# Variants of a minibinder against a UmuC domain-containing protein

Target, a UmuC domain-containing protein (possibly a single domain of it): MGLVDFSCFPRRSVLCVDAKSFFASVEAVRRGLDPLEAYIAVVSDARRAGAVVLASSPRVKSEYNIKTGNRLFEIPKRSPIMVVEPNKGQ

Starting minibinder, 91 residues: SLIHRFVFKGRISDGETVEAEVKLSEEDARKVTVEEVVRVIARYFKHLLKRIGLKVGPMEVRKLSDTRFEVTTIDEKGNPFIMNITEEVIN

Backbone model:
Amino acid sequence: MGLVDFSCFPRRSVLCVDAKSFFASVEAVRRGLDPLEAYIAVVSDARRAGAVVLASSPRVKSEYNIKTGNRLFEIPKRSPIMVVEPNKGQ
Amino acid sequence: SLIHRFVFKGRISDGETVEAEVKLSEEDARKVTVEEVVRVIARYFKHLLKRIGLKVGPMEVRKLSDTRFEVTTIDEKGNPFIMNITEEVIN
């Protein structure tokens, strides 16, 4: 299965984008990264190990099973996952 | 409560189209710019074209209005591929 669902309209594909994954994609674009290839996880507070993962990129979800509701301490430290906070550039 | 709905429609081959949407809450919509959303959607379109076997160049984005955007690219043979993106606010 791909990163998004491409099925359904007569003679057309329908892409249903999960808002949580989309928000992580926006964070990737802000940093000049490819949103479908980047390893990025948005957390509530990068300074707290118990912080909640708010959004994760498709790569992070599929390869590390880290998604909304996971905790920062569950993110492997020896991974390529970039941990960011929402609105960091705001 | 208001929802910001981005609808995008594009042609991916003769007689075949893609239509999709992204819905953002009003709260989430305030955290991003429309340009950022459009660039993410353009990358999704490029990905779709690659999955069906096309080799395409850079995705060009043109702003037509505050709520309408056009994304274009060209394959190796010079064939254009166009996606239209519209932002709507709904209940």
């Amino acid at each position: 299965m791909g990163l998004v669902d491409f099925s359904c309209f007569p003679r057309r594909s329908v892409l249903c984008v999960d808002a949580k994954s989309f928000f992580a994609s926006v964070e990737a674009v802000r940093r000049g990264l490819d949103p479908l290839e980047a390893y990025i996880a948005v957390v509530s507070d990068a300074r707290r190990a118990g912080a909640v993962v708010l959004a994760s990129s498709p790569r992070v979800k599929s390869e590390y099973n880290i998604k909304t509701g996971n905790r920062l301490f569950e993110i492997p430290k020896r991974s390529p996952i970039m941990v960011v906070e929402p609105n960091k550039g705001q | 409560s208001l929802i910001h709905r981005f609808v995008f429609k594009g042609r991916i081959s003769d007689g075949e189209t893609v239509e999709a949407e992204v819905k953002l809450s009003e709260e989430d919509a305030r955290k991003v710019t429309v340009e950022e959303v459009v660039r993410v959607i353009a990358r999704y379109f490029k990905h779709l074209l690659k999955r069906i076997g096309l080799k395409v160049g850079p995705m060009e984005v043109r702003k037509l209005s505050d709520t309408r955007f056009e994304v274009t690219t060209i394959d190796e043979k010079g064939n254009p591929f166009i996606m239209n993106i519209t932002e709507e606010v709904i209940n």

In the starting model, the binder's second strand paired with a target strand at Arg11 and Ser13. The binder's second helix lay against a target helix bearing Phe22, Val26, Val29 and Arg30, and reached the target loop at Asp34 to Leu36. All structures and outcomes here were computed, not measured.

Each mutant was compared with the parent, meaning the best design up to that point. Edited residues always belong to the binder.

## The helical face

The first mutant combined Ala20 to Gly in the second strand with Tyr44 to Asn in the second helix. Ala20 had grazed target Leu15, while Tyr44 had rested against target Val17, Phe22 and Leu36 and hydrogen-bonded to Ser25. The mutant was predicted to bind much like the parent, which was retained. Gly20 still grazed target Leu15, Asn44 brushed target Leu15, Val17 and Leu36, and the binder shifted. That movement may have offset the loss of the ring.

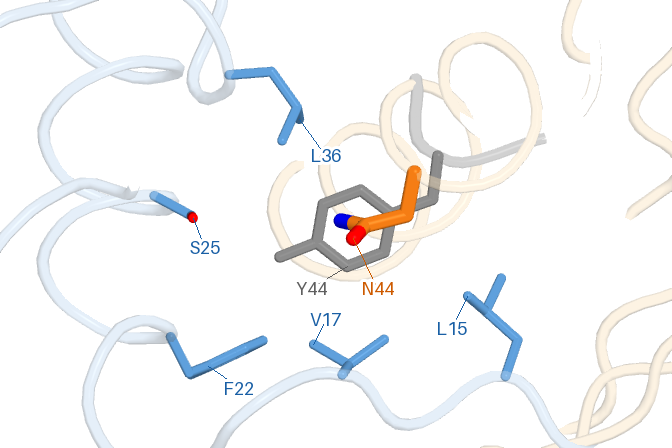
Tyr44 to Asn, with the old side chain gray, the new one orange, and target Leu15, Val17, Phe22, Ser25 and Leu36 blue. Only one of the repeated predictions is pictured each time, with dashes for its possible hydrogen bonds; the description keeps to bonds found in a majority of the models.

Glu36 to Tyr replaced a second-helix residue that lay against target Val26 and Arg30 and formed a salt bridge with the arginine. Predicted binding was worse than the parent's, and the edit was dropped. The binder could not be placed reliably, leaving the new contacts unknown. A neutral ring cannot make the salt bridge, which was the likely cost.

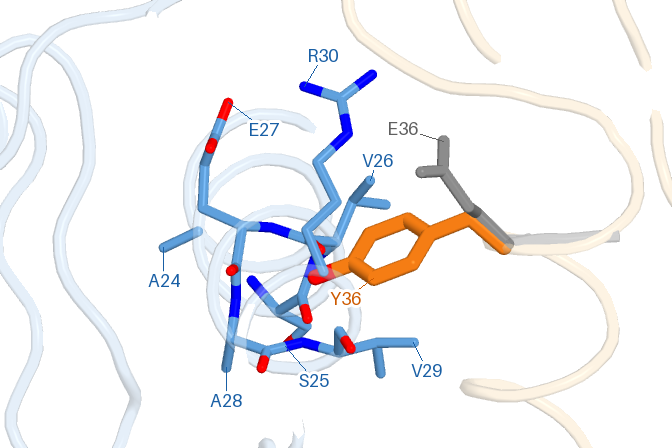
Glu36 to Tyr, overlaid on the parent's pose, with target residues Ala24 through Arg30.

Lys31 to His, in the first helix, came with Arg39 to Glu in the second. Lys31 had touched target Phe23 and hydrogen-bonded through its backbone to target Arg30, and Arg39 had leaned on target Val29. With both edits, binding was expected to be comparable, so neither was kept. In a shifted pose, His31 retained the backbone bond and met target Asn87, while Glu39 still reached target Val29. Neither preserved contact seemed to need a positive charge.

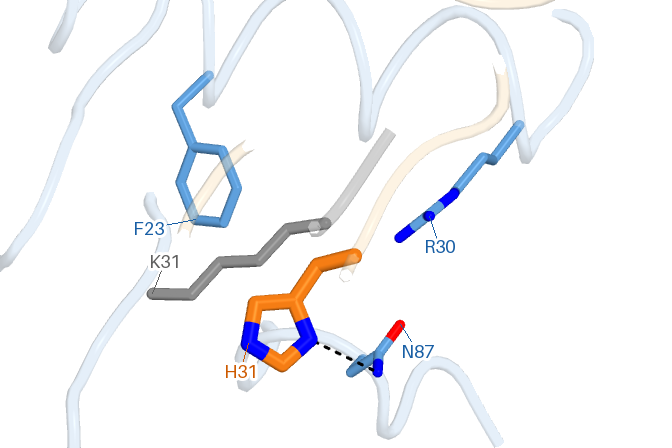
Lys31 to His, with target Phe23, Arg30 and Asn87.

## The binder's strands

Val18 to Phe enlarged a second-strand side chain that sat against target Ser13. The complex showed essentially unchanged predicted binding, and the parent stayed. Phe18 found no lasting target contact, so its extra hydrophobic surface apparently went unused.

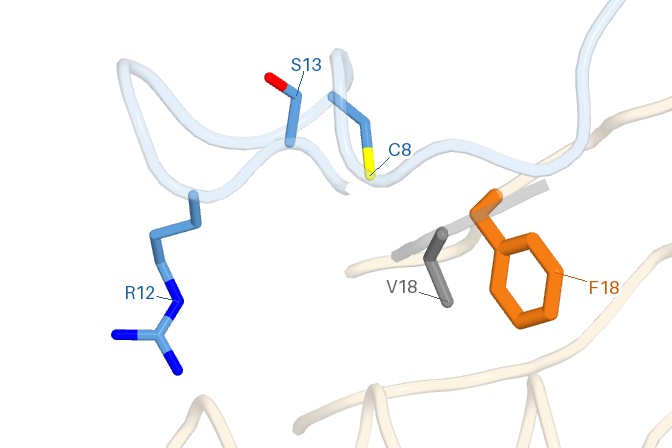
Val18 to Phe, with target Cys8, Arg12 and Ser13.

Val22 to Ile added one carbon where the same strand met target Val17 and Phe22. This mutant was modelled to bind about as tightly as the parent and was not carried forward. Ile22 kept both partners, and binder Glu19 gained packing against target Arg12. Either branched hydrophobic residue seemed adequate for this patch.

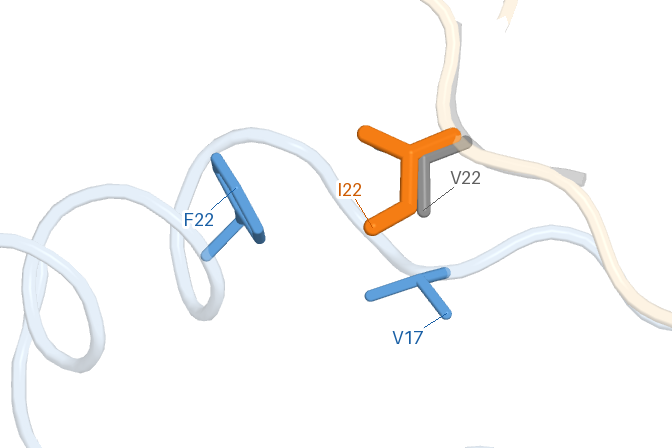
Val22 to Ile, with target Val17 and Phe22.

Thr17 to Glu altered a residue whose backbone hydrogen-bonded to that of target Arg11. Computed binding was on par with the parent's, and threonine remained. Glu17 only skimmed target Arg11 and Arg12. An acid near two arginines can look attractive, but no salt bridge formed, which may explain the lack of gain.

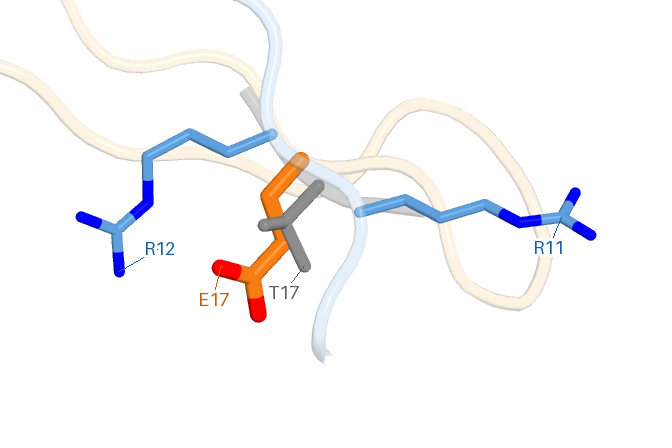
Thr17 to Glu, with target Arg11 and Arg12.

Phe8 to Arg changed a first-strand residue that had no persistent contact with the target. With this edit, binding was expected to be poorer, and phenylalanine was kept. No trustworthy pose emerged, so contacts could not explain the result. Possibly the ring supported the binder's own hydrophobic core, where a charge would be costly to bury.

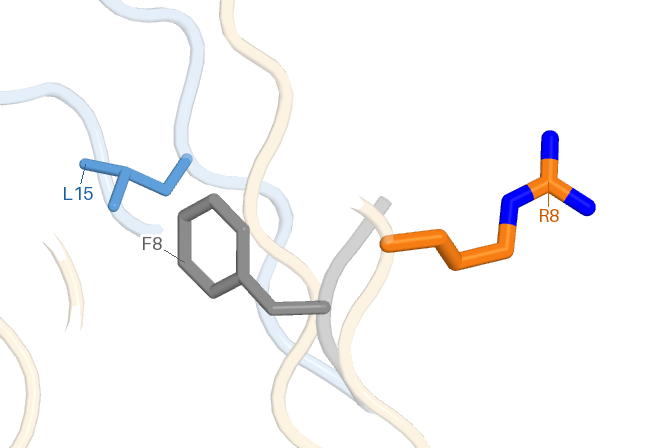
Phe8 to Arg, overlaid on the parent's pose, with target Leu15.

## The second helix and the target loop

Ile52 to Arg put a charge far along the second helix, where isoleucine had made no stable target contact. The complex showed improved predicted binding, and this mutant became the parent. Arg52 had no stable partner either, but binder Glu16 now lay against target Arg11 and hydrogen-bonded to target Ser13, while binder Val18 met target Leu15. The benefit appeared indirect, and its mechanism was unclear.

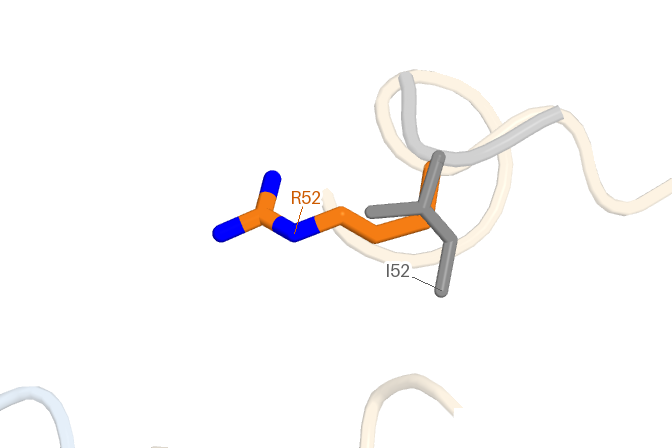
Ile52 to Arg, with no target residue near enough to be drawn.

Tyr44 to Leu removed the ring that touched target Val17, Phe22, Ser25 and Leu36, along with its hydrogen bond to Ser25. The mutant was predicted to bind more tightly and replaced the parent. Leu44 merely brushed target Leu36, but binder Val40 gained contact with target Pro35, and binder Arg43 with target Leu36. In this background, a smaller side chain may have let the helix settle against the loop.

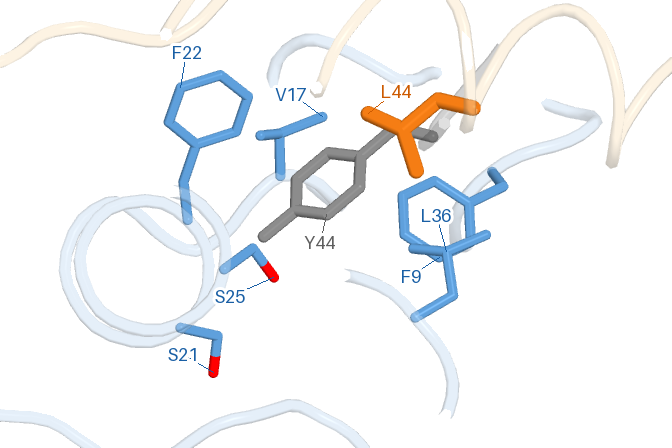
Tyr44 to Leu, with target residues including Val17, Phe22, Ser25 and Leu36.

Arg43 to Tyr replaced a residue that formed a salt bridge with target Asp34 and rested on Pro35 and Leu36. Modelled binding was better than the parent's, and the edit was carried forward. Tyr43 lay against target Val29, Asp34 and Pro35. Elsewhere, binder Asp28 lost its salt bridge to target Lys20, and binder Val40 and Ile41 lost contact with target Pro35 and Phe22, respectively. Aromatic rings pack well against proline and valine, which plausibly outweighed these losses.

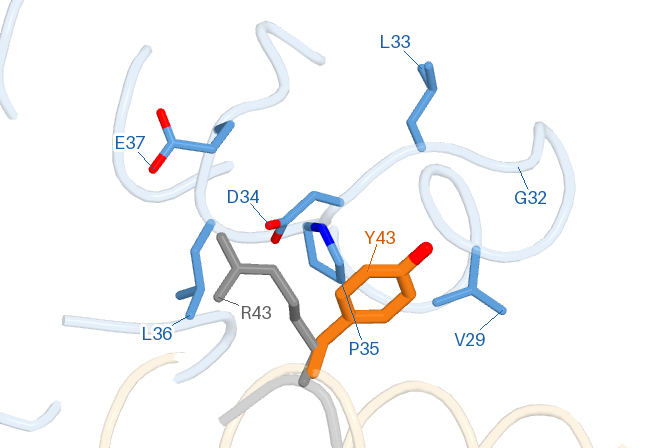
Arg43 to Tyr, with target Val29 and Gly32 through Glu37.

His47 to Ile came one helical turn along, where histidine hydrogen-bonded to target Asp34 and nestled against Asp34, Leu36 and Glu37. After this edit, binding was expected to be far poorer, and histidine stayed. The model gave no dependable placement of the binder. Isoleucine's side chain cannot hydrogen-bond, and its branched, nonpolar shape probably suited this acidic loop badly.

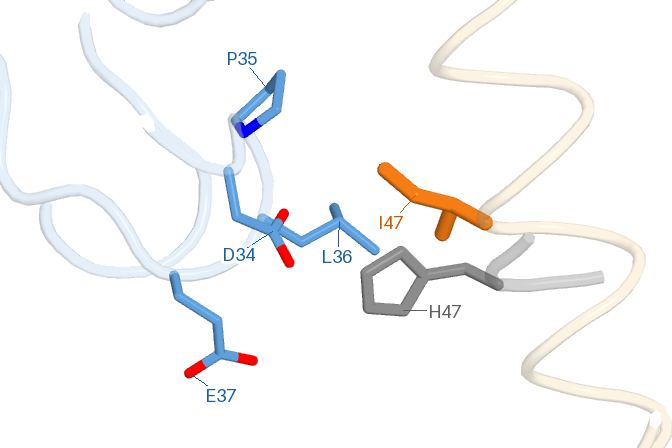
His47 to Ile, with target Asp34, Pro35, Leu36 and Glu37.

Leu48 to Val shortened the neighbouring residue, which in this parent lightly touched target Leu15. The complex showed about the same computed binding, and the edit was set aside. Val48 made fuller contact with target Leu15, binder Glu16 gained a salt bridge to target Arg11, and binder Glu19 packed against target Arg12. Why these additions brought no advantage was not evident.

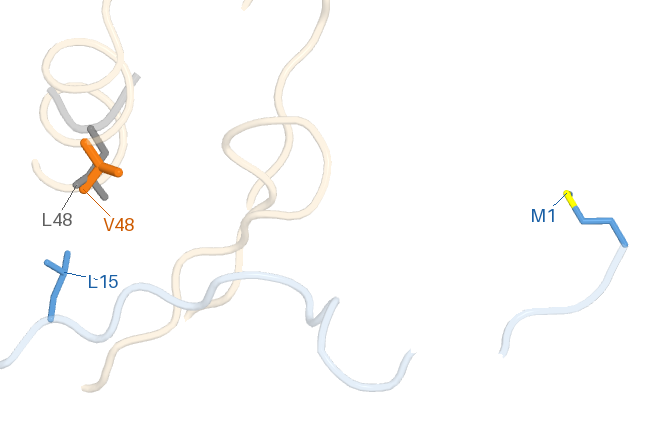
Leu48 to Val, with target Met1 and Leu15.

## The target helix and the adjoining hydrophobic patch

Glu36 to Leu put a nonpolar residue in place of the acid that touched target Val26 and paired with Arg30. The mutant was predicted to bind more loosely and was discarded. Leu36 rested on target Val29 and Arg30 without a salt bridge. New hydrogen bonds from binder Gly15, Glu21 and Arg39 to the target backbone did not compensate. Since tyrosine had also fared worse here, the negative charge was probably what mattered.

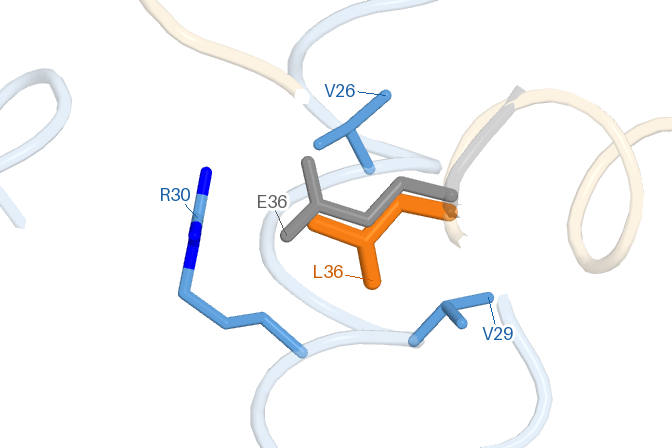
Glu36 to Leu, with target Val26, Val29 and Arg30.

Ala20 to Gly was next paired with Leu44 to Asn. Ala20 had sat against target Leu15, and Leu44 had grazed target Leu3 and Leu36. Predicted binding was better than the parent's, and both edits were adopted. Gly20 hardly touched target Leu15, while Asn44 and binder Phe8 each met target Leu15 and Val17, and binder Gly15 gained a backbone hydrogen bond with target Arg11. Removing the methyl may have made room for closer packing, though neither edit could be credited alone. The same two residues had been neutral in the first mutant, suggesting that their value depended on Tyr43, Arg52 or both.

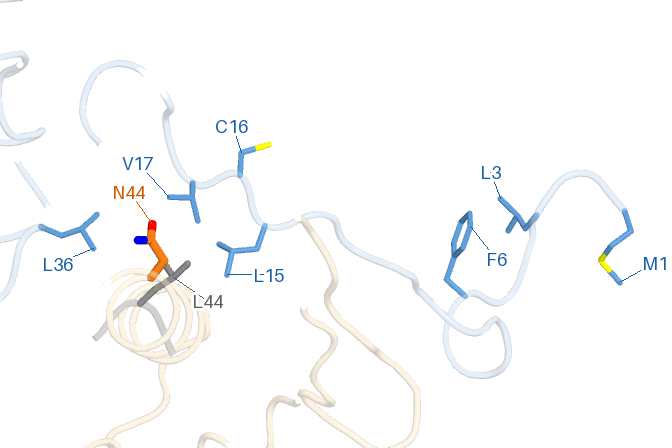
Leu44 to Asn, with target residues including Leu3, Leu15, Val17 and Leu36.

Val32 to Leu and Asn44 to Gln each added a carbon. Val32, in a binder loop, had contacted target Phe23 and Val26, and Asn44 had fitted against target Leu15 and Val17. With the pair, binding was expected to be poorer, and the parent was retained. Leu32 added target Phe22 to its partners, whereas Gln44 only skimmed target Leu15, Val17 and Leu36. A looser fit at position 44 was one possible cause, but crowding by Leu32 could not be excluded.

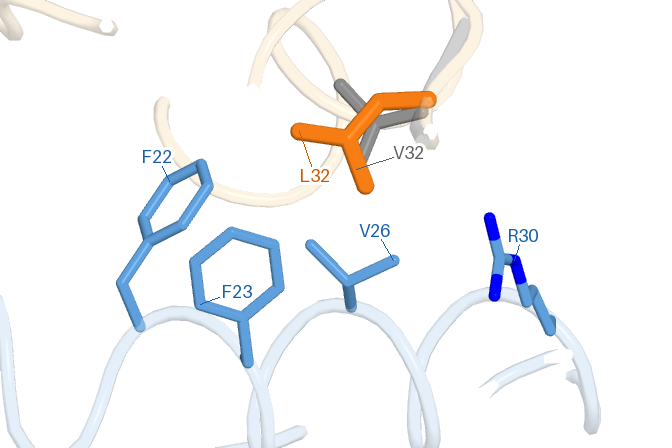
Val32 to Leu, with target Phe22, Phe23, Val26 and Arg30.

Arg39 to Trp placed a large aromatic where arginine leaned on target Val29. The complex showed effectively unchanged modelled binding, and arginine stayed. Trp39 touched the same valine, and binder Lys50 gained a salt bridge with target Glu37. As with glutamate earlier, this contact seemed to accept very different side chains.

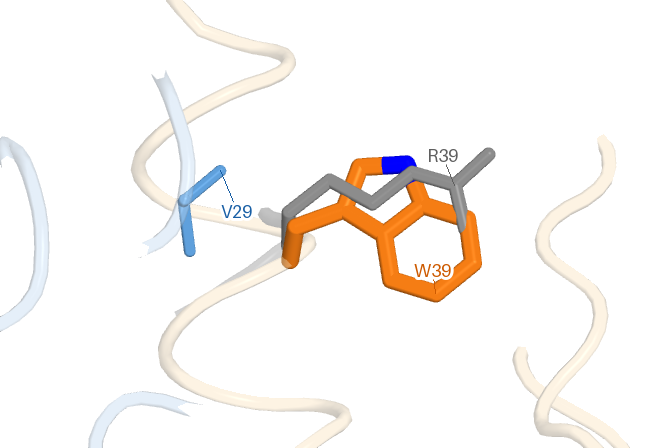
Arg39 to Trp, with target Val29.

## The whole interface

The best design carried Ala20 to Gly, Arg43 to Tyr, Tyr44 to Asn and Ile52 to Arg. It was predicted to bind far better than the start, with a confidently modelled interface.

Its sequence: SLIHRFVFKGRISDGETVEGEVKLSEEDARKVTVEEVVRVIAYNFKHLLKRRGLKVGPMEVRKLSDTRFEVTTIDEKGNPFIMNITEEVIN

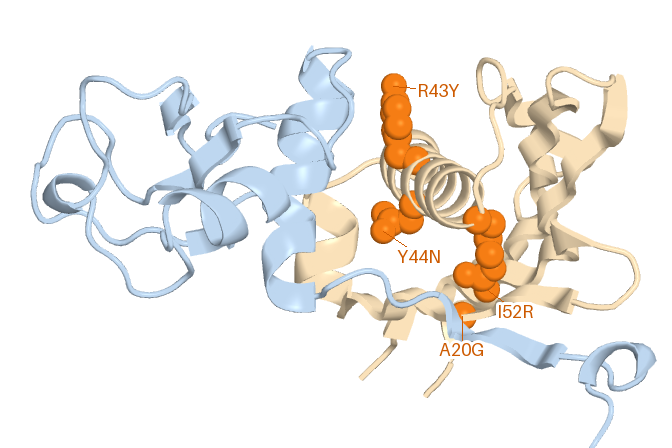
The final complex, with the target pale blue, the binder pale orange and side chains differing from the start as orange spheres.

The predictions favored a binder whose backbone at Gly15, Thr17 and Glu19 paired with the target strand, with acids at binder positions 16 and 19 facing target Arg11 and Arg12. Hydrophobic binder residues Phe8, Val18, Val22, Leu24, Val32, Val37 and Val40 covered the target patch of Leu15, Val17, Phe22, Phe23 and Val26.

On the binder's second helix, they favored an acid at 36 for target Arg30, tyrosine at 43 against target Val29 and Pro35, and a hydrogen-bonding histidine at 47 for target Asp34. A compact Asn44 together with Gly20 was preferred once Tyr43 and Arg52 were present, the latter apparently helping indirectly. Binder positions 18, 22, 31, 39 and 48 tolerated the substitutions tried, without gain. The models argued against a nonpolar replacement for His47 above all, and also against removing the charge of Glu36, putting arginine in place of Phe8, or lengthening residues 32 and 44 together.